Scientist: What is the target?

Colleague: It is the sulfur carrier subunit of molybdopterin synthase from Caldisericota. The site spans several strands and their nearby loops. All structures and outcomes here come from prediction rather than measurement, and may not reflect real binding.

Scientist: The target sequence is: MKVNLLFFGEAKTIMKQDSIEIEFKGSNIKDLKTFLLKENPKLCNILENSMFAVNMEYRSLDAELKNGDTVAVIPPVEGG

The starting antibody Fv is: VH: QVQLQHSGGGLEQPGGSLRISCAASGFTFKHYYMSWVRQAPGKGLQWVSTIDPKGTTMHYADSVRGRFTVSRDTSKNMVYLQMNSLRVEDTALYYCVKLNPLEAFWGQGTLVTVSS VL: DIQMTQSPATLSVSPGETVTLSCRASQSIFPSLAWYRHKAGQAPMILVSGASTRASGAPARFSGSGYGTEFTLTITSLQSEDFAVYYCLQSANPRITFGQGTKVEVK

Folding the sequences together gives this model.
Amino acid sequence: MKVNLLFFGEAKTIMKQDSIEIEFKGSNIKDLKTFLLKENPKLCNILENSMFAVNMEYRSLDAELKNGDTVAVIPPVEGG
Amino acid sequence: QVQLQHSGGGLEQPGGSLRISCAASGFTFKHYYMSWVRQAPGKGLQWVSTIDPKGTTMHYADSVRGRFTVSRDTSKNMVYLQMNSLRVEDTALYYCVKLNPLEAFWGQGTLVTVSS
Amino acid sequence: DIQMTQSPATLSVSPGETVTLSCRASQSIFPSLAWYRHKAGQAPMILVSGASTRASGAPARFSGSGYGTEFTLTITSLQSEDFAVYYCLQSANPRITFGQGTKVEVK
Repeated sequence: MKVNLLFFGEAKTIMKQDSIEIEFKGSNIKDLKTFLLKENPKLCNILENSMFAVNMEYRSLDAELKNGDTVAVIPPVEGG
Repeated sequence: QVQLQHSGGGLEQPGGSLRISCAASGFTFKHYYMSWVRQAPGKGLQWVSTIDPKGTTMHYADSVRGRFTVSRDTSKNMVYLQMNSLRVEDTALYYCVKLNPLEAFWGQGTLVTVSS
Repeated sequence: DIQMTQSPATLSVSPGETVTLSCRASQSIFPSLAWYRHKAGQAPMILVSGASTRASGAPARFSGSGYGTEFTLTITSLQSEDFAVYYCLQSANPRITFGQGTKVEVK
């Protein structure tokens, strides 16, 4: 499955880019989260508390993804 | 740094047509939703339309549906708004906007004036 | 569509005062709320994104808070450039919407 990822806050810093297209095995946000942790273990604490938006709408981890979806990784706000 | 450069604004008569454009740079254009927002003289900010990253899903405010068409060209990093059947109430400063779920990034806008 | 309601509509205050502006959404939108300062003839300036994150380049006197449907912008020690119109924006779906604006004017 191919998705377009947008990274914010510290996730953007860790990934060293604000957006990327990826391909992964899975069907939902939980599977995507598992893939991202495997590819970049430094995301561990960030992803545990991040919100996810699919096509600009926030979704739970069991939300289904479709090929070509845009998924935003939104970590918690620090200091505020 | 995100830059959104507008062009194509001007004066038209009611019932006329105009196309305005926005050149994007400083980000991976093909990954982002883009919007048009306008402000009529003495009024607040009003959303006009949104287009998805692939340019296949478009959304319109009720006041412009059927008259305006948003489009994008990924090879040129351009967003367009085709405005047909113009009305006096479409007179506004039109902004091209880069979207994400947290905020909007704005250009300087282009003025569209509709009067007889 | 998600309706955004700002209050008050107009606020008359003196330089150096502290003010709080309110924004209410018709449904839960956290964290997809941003605040903008808008001066006539200029692009809106982002002040706060993600409900509470001060934007890069925004003065430290601006702070945002809120959750669910209720959001506030606080401006401590108003400066001359702060007499402007302020908008809240929701971006929780592609049909983004603005509040009607709060005009902050000199008393």

How do they meet?

Colleague: Numbering runs sequentially along each chain, and residues without VH or VL belong to the target. VH CDR-H1 lies against Leu6 and Ser19, CDR-H3 covers Phe8, Met56 and Ile74, and VL reaches Met51 and the loop from Met56 to Tyr58.

Scientist: Changing VH Pro101 to Leu would impair recognition of the target. True?

Colleague: True, the prediction is weaker recognition. This CDR-H3 proline rests against Phe8, Ala53, Met56, Ala72 and Ile74. With leucine the pose shifts, gaining Tyr58 and a backbone hydrogen bond to Met56 but losing both alanines. The compact ring probably fits this patch better.

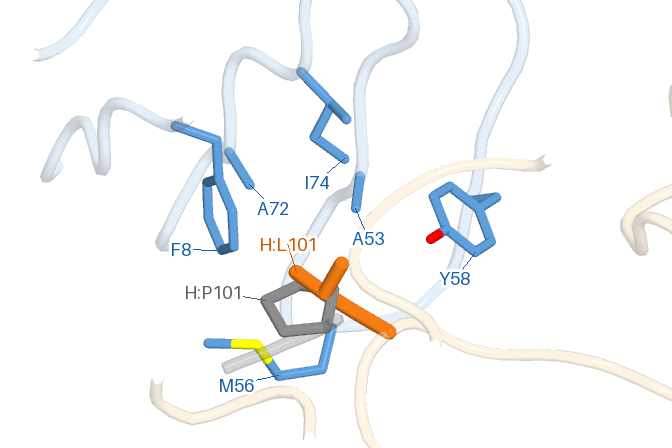
VH Pro101 to Leu near Phe8, Met56 and Ile74, with the old side chain gray, the new one orange and target residues blue. Each close-up shows one of several predicted models, with close polar atoms joined by dashes; the discussion ignores those that don't recur across predictions.

Scientist: Briefly, VL Ile96 to Arg and binding?

Colleague: It is predicted to impair it. The CDR-L3 isoleucine only grazes Met56, and with arginine no reliable pose emerges. A long, charged side chain may be hard to accommodate beside that methionine.

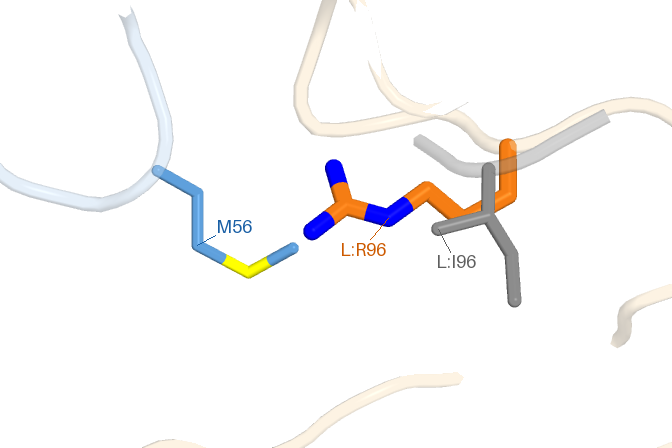
VL Ile96 to Arg near Met56, laid onto the earlier design's pose.

Scientist: Weaker or stronger with VH Tyr32 to Trp and VH Tyr33 to Phe together?

Colleague: Stronger in the model, making this the best design so far. VH Trp32 keeps tyrosine's contacts with Leu6 and Ser19 and adds Phe8 and Asp18, while VH Phe33 still lies against Asn55 and Met56. The broader tryptophan ring may cover more hydrophobic surface, but neither change can be credited alone.

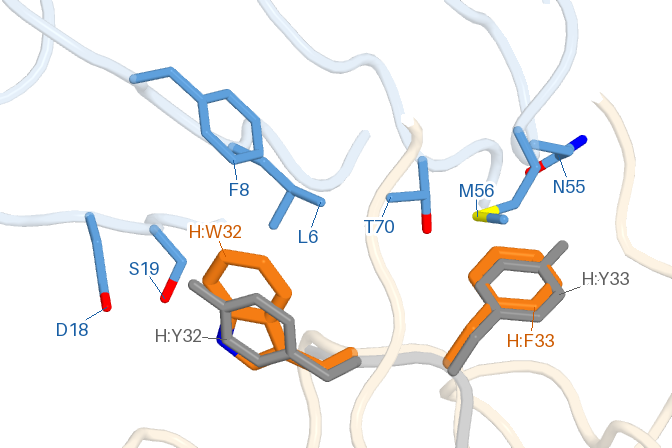
VH Tyr32 to Trp and VH Tyr33 to Phe with Leu6, Phe8, Asp18, Ser19, Asn55 and Met56.

Scientist: Should the VH Leu99 to Lys variant bind worse than the best design so far?

Colleague: Yes, it is expected to bind far worse. This CDR-H3 leucine sits against Met56, and lysine leaves the pose uncertain. Replacing a greasy contact with a partly buried charge is a plausible cause.

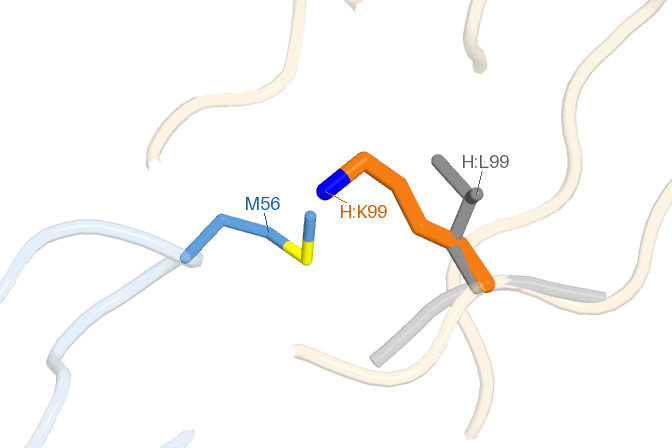
VH Leu99 to Lys near Met56, laid onto the earlier design's pose.

Scientist: VH His31 to Asn would impair recognition. True?

Colleague: True, as modelled. Both side chains at this CDR-H1 position hydrogen-bond to Ser19, but asparagine touches Asn4 instead of Ile20. VH Phe33 also picks up Thr70. The histidine ring may simply lie better along the strand.

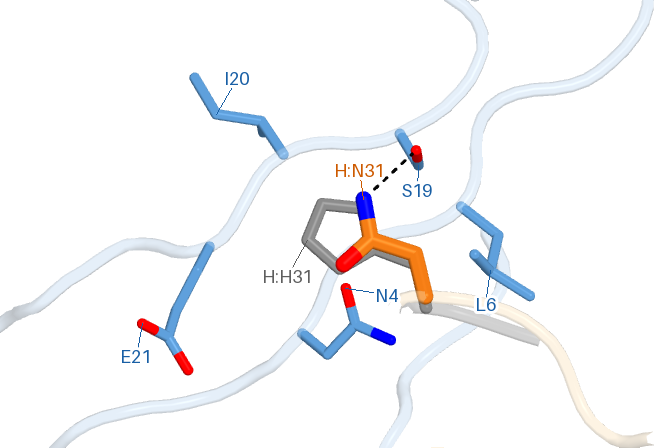
VH His31 to Asn with Asn4, Ser19 and Ile20.

Scientist: What do VL Ser91 to Thr and VL Pro94 to Asp together do to binding?

Colleague: They greatly impair predicted binding. In CDR-L3, VL position 91 still just brushes Met56 and VL position 94 still rests on it, so the contacts don't explain the loss. A charge beside methionine or a less rigid loop could matter, though the changes cannot be separated.

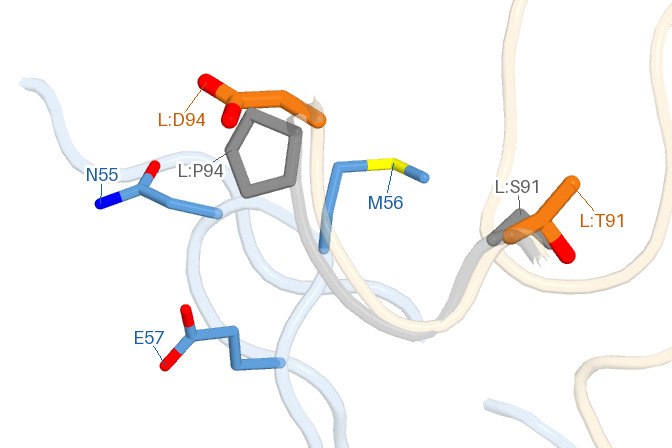
VL Ser91 to Thr and VL Pro94 to Asp with Asn55, Met56 and Glu57.

Scientist: Weaker or stronger with VH Leu102 to Tyr?

Colleague: Much weaker, by prediction. The CDR-H3 leucine nestles against Phe8 and Ile74, whereas the tyrosine variant has no dependable pose. A large ring with a polar tip may suit that spot poorly.

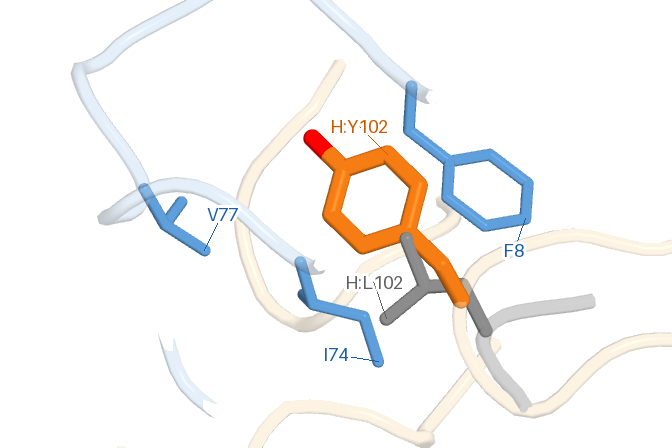
VH Leu102 to Tyr with Phe8, Ile74 and Val77.

Scientist: Should the VL Phe30 to Gln variant bind worse?

Colleague: No, it should bind better according to the model, and it becomes the best design so far. The CDR-L1 phenylalanine makes no lasting contact, while glutamine lies against Tyr58. VL Ser32 and VL Ala92 also settle against that ring, and VH Phe33 gains Thr70, though VL Asn93 eases off Glu57. Closer packing around Tyr58 probably helps.

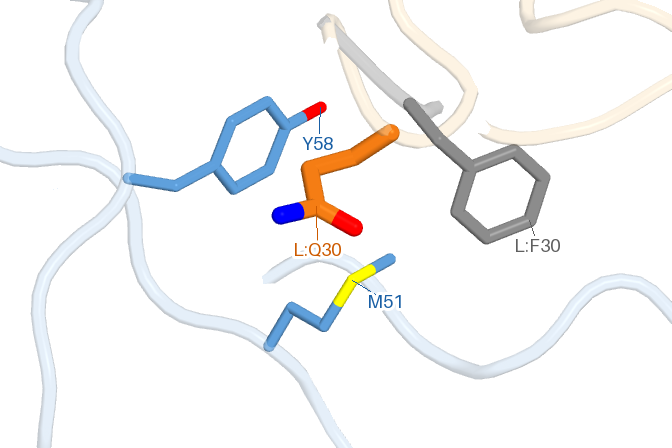
VL Phe30 to Gln with Met51 and Tyr58.

Scientist: VL Ser91 to Asp would impair recognition. True?

Colleague: True, and the predicted loss is large. Serine is only just in reach of Met56, and aspartate yields no trustworthy pose. This position may have little tolerance for extra bulk or charge.

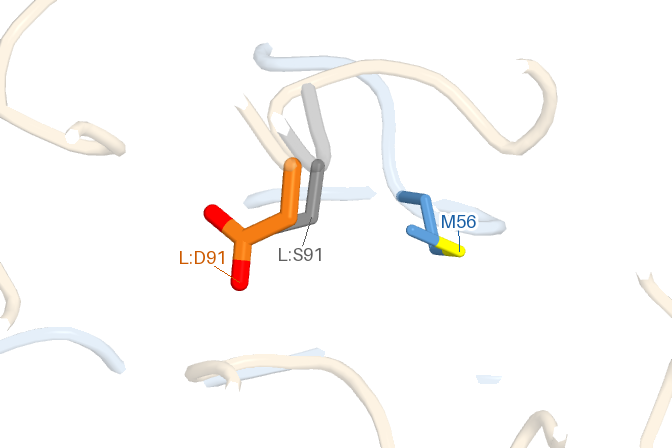
VL Ser91 to Asp near Met56.

Scientist: And VH Leu102 to Tyr, now with VL Gln30 in place?

Colleague: It again severely impairs computed binding. This time tyrosine keeps Phe8 and Ile74 and reaches Pro75, while VL Asn93 gains a backbone hydrogen bond to Met56. Those gains don't explain the result, and they show that added contacts need not mean a better fit.

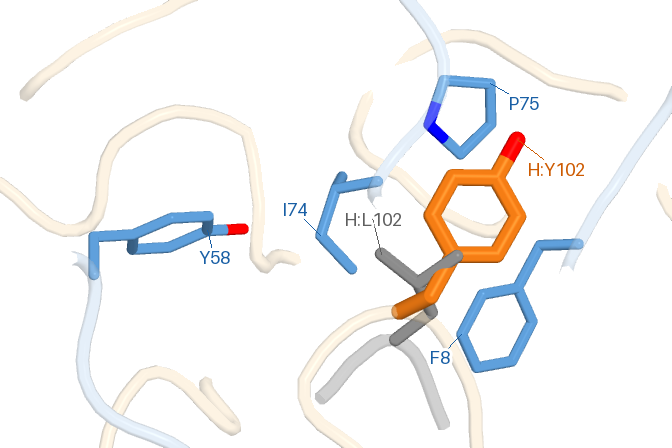
VH Leu102 to Tyr with Phe8, Tyr58, Ile74 and Pro75.

Scientist: Weaker or stronger with VL Ser32 to Pro?

Colleague: Far weaker in the prediction. This CDR-L1 serine both touches Tyr58 and hydrogen-bonds to it. Proline keeps the contact but loses the bond, and VL Ala92 leaves Tyr58 as VL Asn93 returns to Glu57. The missing bond probably matters, and proline may also distort the loop.

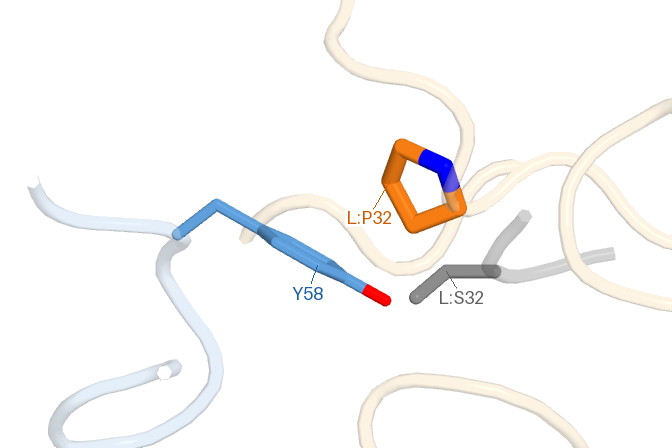
VL Ser32 to Pro beside Tyr58.

Scientist: Should the VL Asn93 to His variant bind worse?

Colleague: Yes, worse than the best design so far, as computed. The CDR-L3 asparagine skims Met56 and Glu57, while histidine leans on Glu57. That added packing brings no evident benefit, and the contacts leave the loss unexplained.

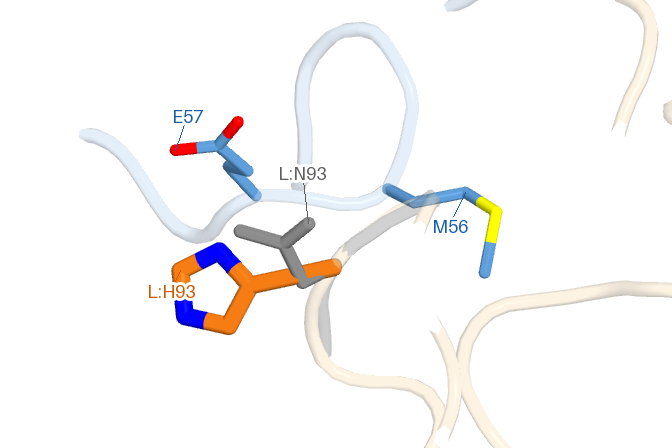
VL Asn93 to His with Met56 and Glu57.

Scientist: VH Asn100 to Thr would impair recognition. True?

Colleague: Not true; recognition is predicted to improve, so this becomes the best design so far. Both residues touch Phe8 from CDR-H3, and VH Pro101 loses Ala53, so the contacts offer no clear reason. Threonine's methyl group may suit the aromatic ring better than an amide does.

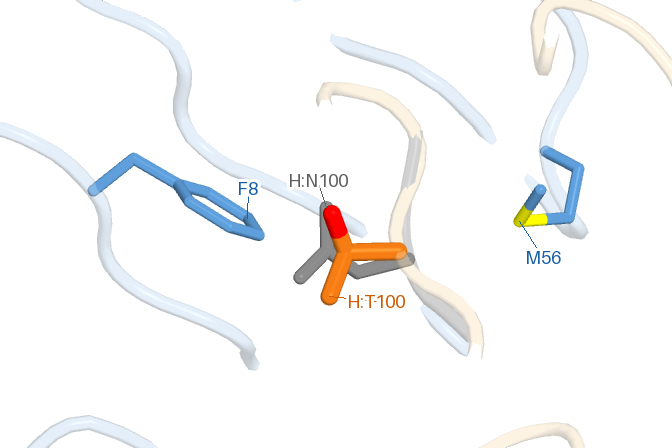
VH Asn100 to Thr with Phe8 and Met56.

Scientist: Briefly, VL Asn93 to Ile and binding?

Colleague: The model says it impairs it. Isoleucine keeps the backbone hydrogen bond that asparagine now makes with Met56 and adds contact with Glu57, but VL Pro31 and VL Ala92 both lose Tyr58. As with histidine, leaning on Glu57 seems not to pay.

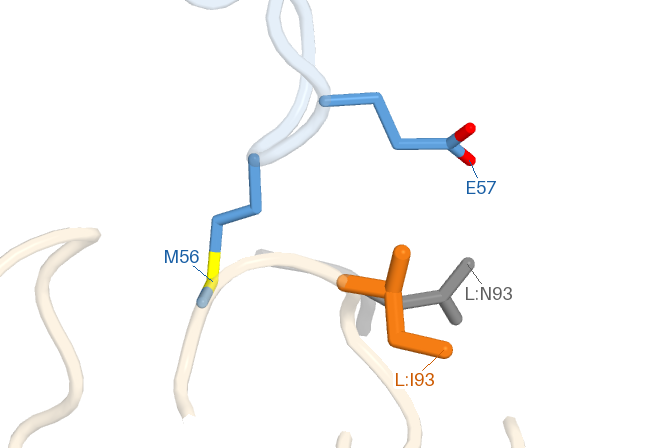
VL Asn93 to Ile with Met56 and Glu57.

Scientist: Weaker or stronger with VL Pro31 to Ile?

Colleague: Predicted stronger, and the change is kept. In CDR-L1, proline touches Met51 and Tyr58, whereas isoleucine keeps Met51 and trades Tyr58 for Ile74. Its branched hydrocarbon likely extends the hydrophobic patch that VH CDR-H3 covers.

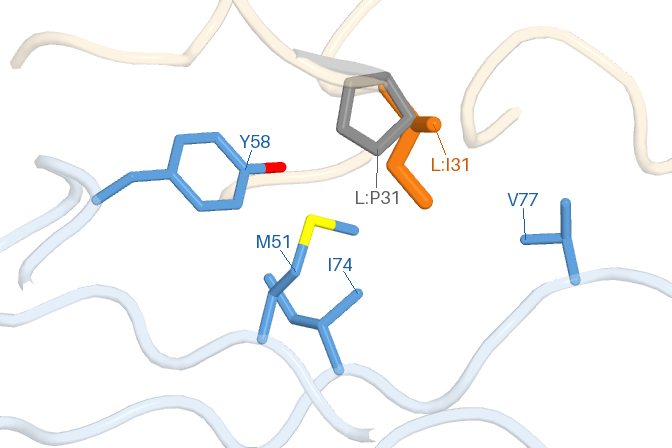
VL Pro31 to Ile with Met51, Tyr58, Ile74 and Val77.

Scientist: Which design is best overall?

Colleague: The one carrying VH Trp32, VH Phe33, VH Thr100, VL Gln30 and VL Ile31. It is predicted to bind far better than the start, and its modelled interface is confident.

Its sequence is: VH: QVQLQHSGGGLEQPGGSLRISCAASGFTFKHWFMSWVRQAPGKGLQWVSTIDPKGTTMHYADSVRGRFTVSRDTSKNMVYLQMNSLRVEDTALYYCVKLTPLEAFWGQGTLVTVSS VL: DIQMTQSPATLSVSPGETVTLSCRASQSIQISLAWYRHKAGQAPMILVSGASTRASGAPARFSGSGYGTEFTLTITSLQSEDFAVYYCLQSANPRITFGQGTKVEVK

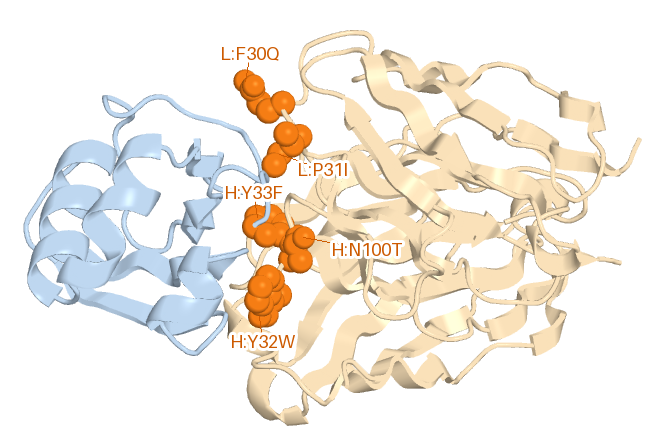
The whole final complex, with the target pale blue, the binder pale orange and side chains that differ from the start as orange spheres.

Scientist: So what does this target want from a binder?

Colleague: The predictions favor close-fitting, uncharged side chains over Phe8, Met51, Met56 and Ile74. That means VH Leu99, VH Pro101, VH Leu102 and VL Ile31 for hydrophobic packing, with small VH Thr100 beside Phe8. The aromatic pair VH Trp32 and VH Phe33 flanks them, and VH His31 hydrogen-bonds to Ser19. Tyr58 is well served by polar VL Gln30 and the hydrogen bond from VL Ser32.

They disfavor new charges near Met56, larger residues at VH positions 101 and 102, proline at VL position 32, and swapping VL Asn93 for side chains that press on Glu57.